# Tuning a nanobody against a FixG Ig-like domain

The starting design is a 118-residue nanobody set against a FixG Ig-like domain-containing protein from Pyxidicoccus parkwaysis.

Target sequence: MRNQFELHLVNKNPSEMTLTIRVDSPVPAQVVVPQAEVKLASLESFRVPLFITVQRERVTAPFVFTVEVKDSASGEVKKMEARFLGPTGR

Starting nanobody: QVQLQESGGGLVQAGGSLRLSCAASGTDFSIASFGWYRQAPGKERELVAGISSSGIIEYADSVKSRFTISRDNAKNTVYLQMNSLKPEDTAVYYCAAYDNSPPLYLYWGQGTQVTVSS

In silico complex, binder last:
């Protein structure tokens, strides 16, 4: 069972940022982030795909997970919650 | 090397309570996620409760409101409080640990037996 998500990253700072992406889930999931480290010039934006896979027999209901985006220079971490959709209608 | 040690299992009457503990070592507890699983005779191992490193919790429908998962980062320990136990809760309970860095690897404890008599 795989869900795809998209992060929209925008650098509003006057200098370059390096951002790293991590997923934190209460259900074991295979996580693929094709570009887990993103360098953004000032005012640059980028859309990063995420692919989350859970074995079908282990997914009985939707669940919430967290995407963490860390600024390497400041150490600041922003957390976003997302919902993995279970086997409803598929 | 990751090591998980479960404790707190035993024999209990229906309606009773048990608290399982899982002491973890060899992993960065601050980024690790944990889960309790159970396997009854002749059945597949199933997720009972999971807790992420950020504190997001999921329960199996069959245990909601009766079981509570928690973590104590100071003691590197994960707990499962089991209340209102039923005979169908009888199983070997396993602690599992992972982080979601690819590739996904789950580390397992040895398991602790929980037996609920009617």
């Amino acid at each position: 069972m795989r869900n795809q998500f998209e992060l929209h990253l925008v650098n509003k700072n006057p200098s370059e940022m390096t951002l790293t992406i991590r997923v934190d889930s209460p259900v074991p999931a295979q996580v693929v982030v094709p570009q887990a480290e993103v360098k953004l010039a000032s005012l640059e934006s980028f859309r990063v795909p995420l692919f989350i896979t859970v074995q079908r027999e282990r997914v009985t209901a939707p669940f919430v997970f967290t995407v963490e985006v860390k600024d390497s220079a400041s150490g600041e971490v922003k957390k976003m919650e997302a919902r993995f959709l279970g086997p409803t209608g598929r | 090397q990751v090591q998980l040690q479960e404790s707190g299992g035993g024999l209990v009457q229906a309606g009773g309570s048990l608290r399982l503990s899982c002491a973890a070592s060899g992993t960065d507890f601050s980024i690790a996620s944990f889960g309790w699983y159970r396997q009854a005779p002749g059945k597949e191992r199933e997720l009972v409760a999971g807790i992420s490193s950020s504190g997001i919790i999921e329960y199996a429908d069959s245990v909601k409101s009766r079981f509570t998962i928690s973590r104590d980062n100071a003691k590197n320990t994960v707990y499962l409080q089991m209340n209102s136990l039923k005979p169908e809760d009888t199983a070997v309970y396993y602690c599992a640990a992972y982080d979601n860095s690819p590739p996904l690897y789950l580390y397992w404890g040895q398991g602790t037996q929980v037996t609920v008599s009617s």

Every structure and binding outcome here comes from computation, not from experiment. Residues are numbered sequentially along each chain, without an antibody numbering scheme.

The nanobody sits over the target loop S25 to A29 and nearby strands. In CDR1, I31 rests against target R22 and S33 hydrogen-bonds to target D24. In CDR2, S52, S53 and S54 all bond to that same aspartate, while I56 and E58 lie against target P26. CDR3 follows the loop with Y98, N100, L104 and L106.

Each round alters the parent, meaning the best design so far. Changes are always in the nanobody, and target residues are marked as such.

## Round 1: S52T, Y98T and L104I

S52 bonds to target D24, Y98 bonds to the target backbone from S25 to V27, and L104 covers target P28 to Q30. Carrying these changes, the nanobody is predicted to bind far more weakly than the parent, which stays.

The variant cannot be placed reliably on the target. Losing the large ring at 98 may matter, but the three effects cannot be separated.

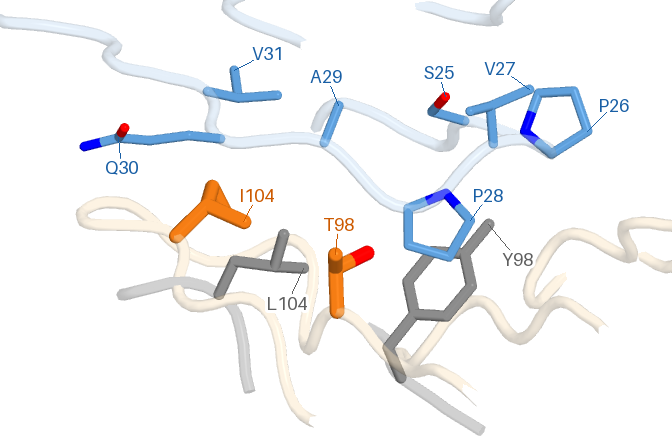
L104I and Y98T beside target S25 to V31, with old side chains gray, new ones orange and target residues blue. Here and below, any dashes link polar atoms that lie close in one sampled model; some don't hold up in repeat predictions, and the text doesn't count them.

## Round 2: S33N, S52T and E58A

S33 and S52 both bond to target D24, and S33 also to the backbone of target S25. E58 touches target P26, V27 and F63 and bonds to the backbone of target V64. Consider the three changes together, which leave predicted binding about the same. The parent stays.

N33 still bonds to target D24, but T52 only touches it, and S53 and S54 lose bonds to it. A58 reaches only target P26, while I56 picks up target T66. These contacts do not explain why the losses cost so little.

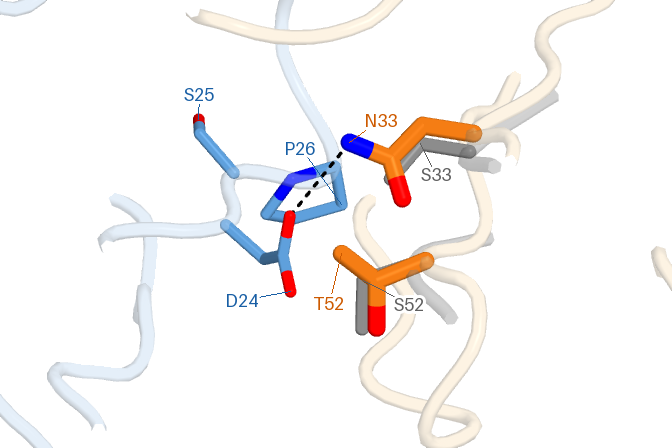
S52T and S33N beside target D24, S25 and P26.

## Round 3: Y98F and P102A

In CDR3, Y98 bonds to the target loop's backbone and lies against target V27 and P28, while P102 grazes target V31. In this variant, the modelled interaction is strengthened, and it becomes the parent.

F98 gives up the hydrogen bonds but covers target P26 to P28, and A102 has no lasting contact. I31 gains a backbone bond to target R22, which S101 now touches too. The ring at 98 seems to matter more than the hydroxyl on this nonpolar stretch, though either change could supply the gain.

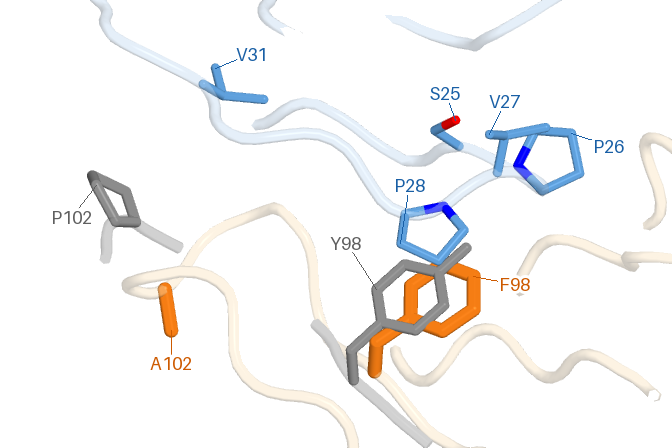
Y98F and P102A with target S25 to P28 and V31.

## Round 4: S52T and L106N

S52 nestles against target D24 to P26, and L106 in CDR3 rests on target P28. With both changes, the nanobody is expected to be a far weaker binder, so the parent is kept.

No dependable pose emerges. A polar amide plausibly suits the proline ring less well than leucine does, but T52 may share the blame.

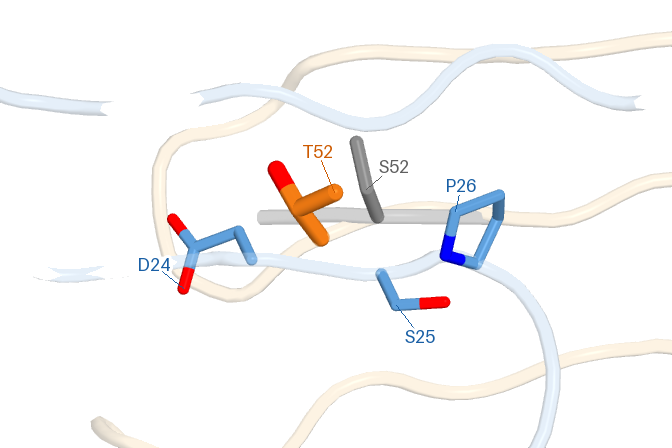
S52T with target D24, S25 and P26.

## Round 5: S33N and I56L

S33 bonds to target D24 and the backbone of target S25, while I56 contacts target P26 and V64. Consider this pair, which improves predicted binding and is carried forward.

L56 keeps both contacts and adds target F65, whereas N33 only brushes the target. L47 now meets target V27, S54 target T66, and N100 target D24, although S53 and S54 lose backbone bonds to that aspartate. Leucine's shape may fit the hydrophobic patch better, but its effect is not isolated.

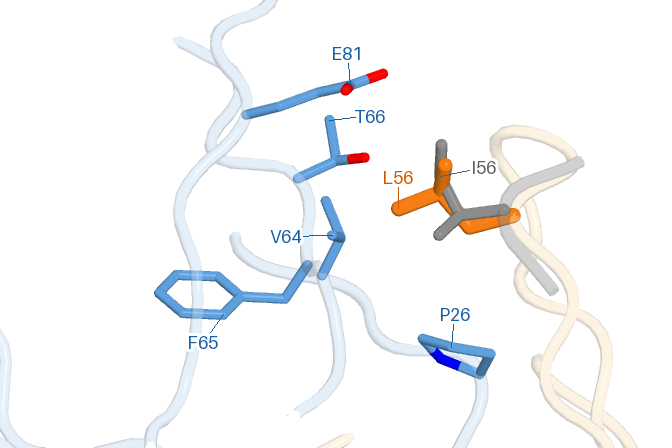
I56L among target P26, V64, F65 and T66.

## Round 6: S52T and S101T

S52 bonds to target D24 and touches target S25 and P26, while S101 in CDR3 skims target Q30 and V31. In this variant, the computed interaction is greatly weakened, and the parent stands.

T52 touches target D24 without bonding, and T101 remains peripheral. N33 gains a bond to target D24, but S54 loses its bonds to target D24 and T66. The extra methyl at 52 may disturb the serine cluster.

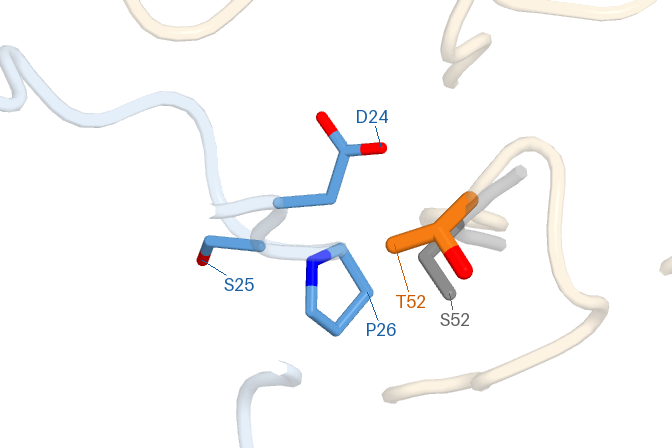
S52T next to target D24, S25 and P26.

## Round 7: S52R and S54T

Both serines bond to target D24, and S54 also bonds to target T66. Carrying the replacements, the nanobody is predicted to bind far less well, and neither is kept.

Its position is too uncertain to read contacts. Arginine could in principle pair with aspartate, but it may be too long for a site that serine already reaches.

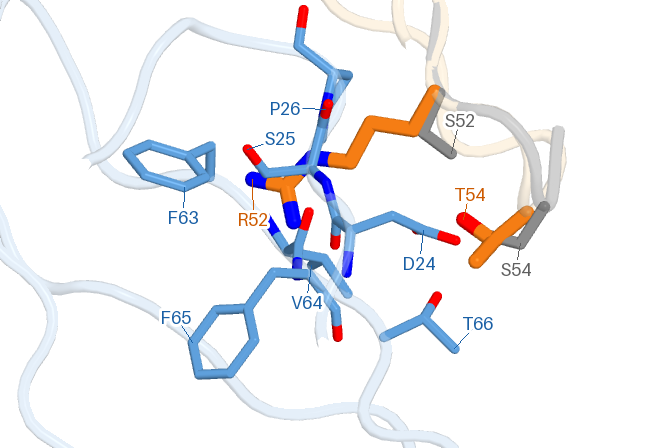
S52R and S54T overlaid on the parent's pose, with target D24 to P26 and F63 to T66.

## Round 8: S52A and L104R

S52 bonds to target D24. L104 lies along target P28 to Q30, with a backbone bond to the glutamine. Take these changes together, and predicted binding falls steeply. The parent remains.

There is no trustworthy pose. Alanine removes a hydrogen-bonding hydroxyl and arginine brings charge to a largely nonpolar patch, so either could be responsible.

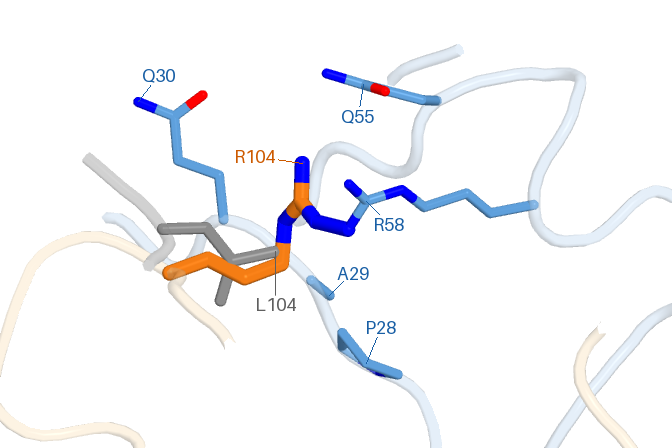
L104R with target P28, A29, Q30, Q55 and R58.

## Round 9: S52T and S101D

S52 bonds to target D24, while S101 has only glancing contact with target Q30 and V31. In this variant, the modelled interaction is weakened, and the parent is retained.

D101 stays at the margin. N33 gains a bond to target D24, but positions 52, 53 and 54 all lose theirs. The resemblance to round 6 supports the idea that T52 unsettles its neighbours, although round 2 tolerates it in another background.

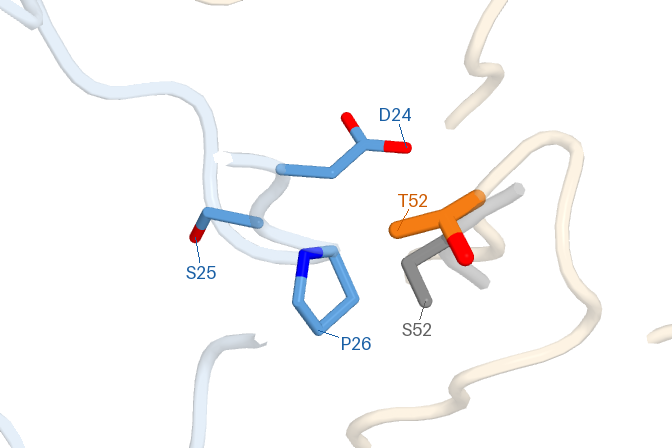
S52T against target D24, S25 and P26.

## Round 10: N33T and I51F

N33 brushes target D24 and S25, and I51 in CDR2 hardly reaches target P26. With these changes, the nanobody is expected to bind far more weakly than the parent, which stays.

No reliable placement is found, and such faint original contacts do not explain the drop. Position 51 usually faces into a nanobody's core, where a larger ring could distort CDR2.

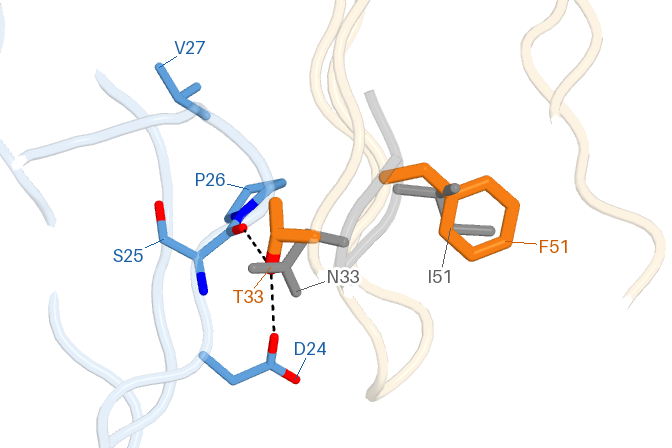
N33T and I51F near target D24 to V27.

## Round 11: N33G, F34T and I51P

N33 lightly touches target D24 and S25, while its CDR1 neighbour F34 and I51 graze target P26. Consider this trio, which greatly worsens predicted binding and is set aside.

The pose is unresolved. The damage may lie within the nanobody, since glycine loosens a backbone, proline restricts it, and threonine cannot fill an aromatic ring's space.

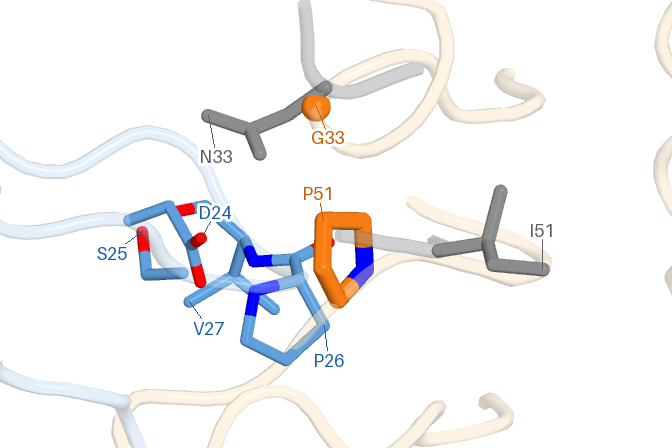
N33G and I51P overlaid on the parent's pose, with target D24 to V27.

## Round 12: I31Q and S52Y

I31 leans on target R22, and S52 bonds to target D24. In this variant, the predicted interaction is much weaker, leaving the parent in place.

New contacts cannot be assigned with confidence. Tyrosine is probably too bulky for the serine's place against the loop, though Q31 may contribute.

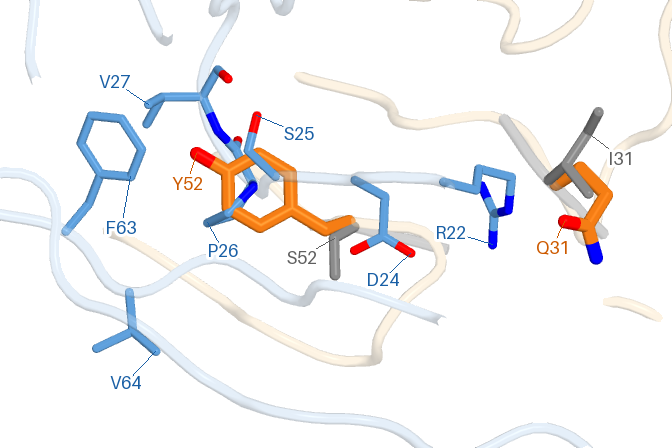
S52Y and I31Q overlaid on the parent's pose, with target R22, D24 to V27, F63 and V64.

## Round 13: E58A and S101D

E58 spans target P26, V27 and F63, while S101 skims target Q30 and V31. Carrying both changes, the nanobody is predicted to be a weaker binder, and the parent is kept.

A58 retains only target P26, and D101 faintly touches target R22 and V23. F98 regains target P26, but S54 loses target T66 and N100 loses target D24. Reduced packing at 58 is a plausible cause, but round 2 tolerates E58A, so D101 or the background may matter.

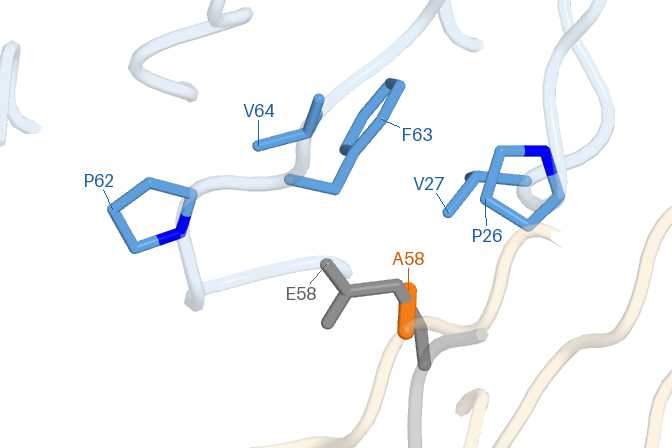
E58A with target P26, V27 and P62 to V64.

## Round 14: S54D and S101G

S54 bonds to target D24 and T66, and S101 sits at the rim by target Q30 and V31. Consider this pair, which lowers predicted binding and is not retained.

D54 keeps the bond to target T66 but puts a negative charge beside target D24. S52 loses its bond to that aspartate, N100 loses one to target S25, and G101 makes little contact. Repulsion is a likely reason, perhaps with added flexibility from glycine.

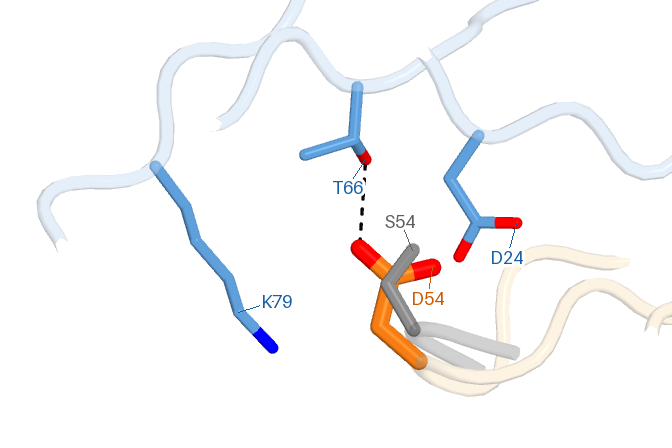
S54D with target D24, T66 and K79.

## Round 15: S53T, L56F and L104P

S53 bonds to target R22 and D24, L56 contacts target P26, V64 and F65, and L104 covers target P28 to Q30. In this variant, the computed interaction is greatly weakened, and the parent holds.

No convincing pose results. Added bulk could crowd CDR2, while proline could bend CDR3 and disrupt its backbone bond to target Q30.

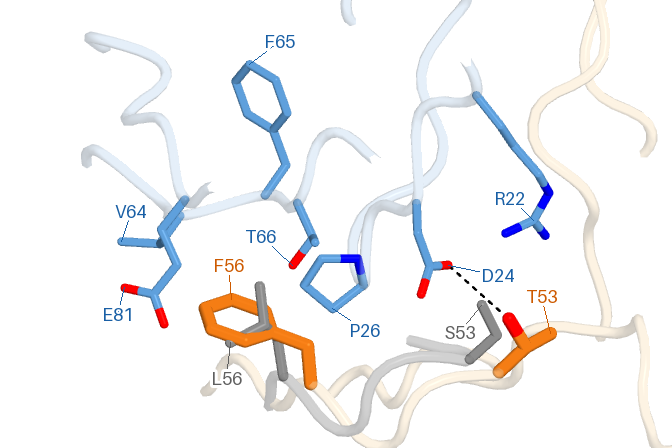
L56F and S53T with target R22, D24, P26 and V64 to T66.

## Round 16: I31F, D99Q and S101T

I31 rests against target R22, D99 in CDR3 has no persistent target contact, and S101 grazes target Q30 and V31. Carrying these changes, the nanobody is predicted to bind more strongly, and it becomes the parent.

F31 only brushes target R22, Q99 finds no steady partner, and T101 stays marginal. Backbone bonds from N100 to target V31 and from L104 to target Q30 disappear. The contacts do not explain the gain.

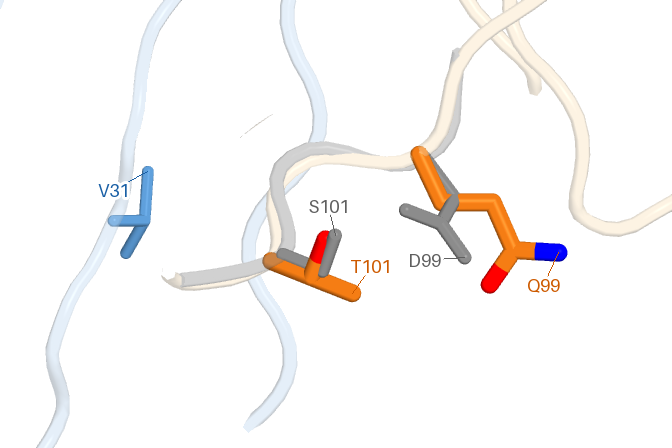
S101T and D99Q with target V31.

## The resulting design

The best design overall comes from round 16 and carries I31F, S33N, I56L, Y98F, D99Q, S101T and P102A. Its predicted binding is far better than the starting design's, and its interface is modelled with moderate confidence.

Final nanobody: QVQLQESGGGLVQAGGSLRLSCAASGTDFSFANFGWYRQAPGKERELVAGISSSGLIEYADSVKSRFTISRDNAKNTVYLQMNSLKPEDTAVYYCAAFQNTAPLYLYWGQGTQVTVSS

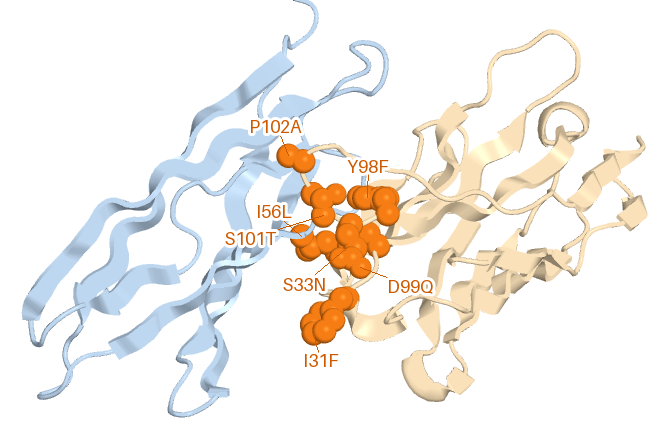
The whole final complex, with the target pale blue, the nanobody pale orange and side chains that differ from the start as orange spheres.

## What this target wants

The predictions favor small hydrogen-bonding side chains around target D24. S52, S53 and S54 all bond to it, with S53 also reaching target R22 and S54 target T66. From CDR3, the polar N100 adds bonds to target S25 and A29.

Around the target loop's prolines and valine, they favor nonpolar packing. L56 joins target P26 to target V64 and F65, L47 and F98 meet target V27, and F98, L104 and L106 gather at target P28. Position 98 can do without a hydroxyl, and the long E58 side chain extends the packing to target F63.

Because changes come in groups, the cautions are inferences. The predictions favor avoiding replacements for S52, negative charge at 54 beside target D24, and polar residues or proline in place of the CDR3 leucines. They also favor leaving F34 and I51 alone, since these may support the binding loops while hardly touching the target.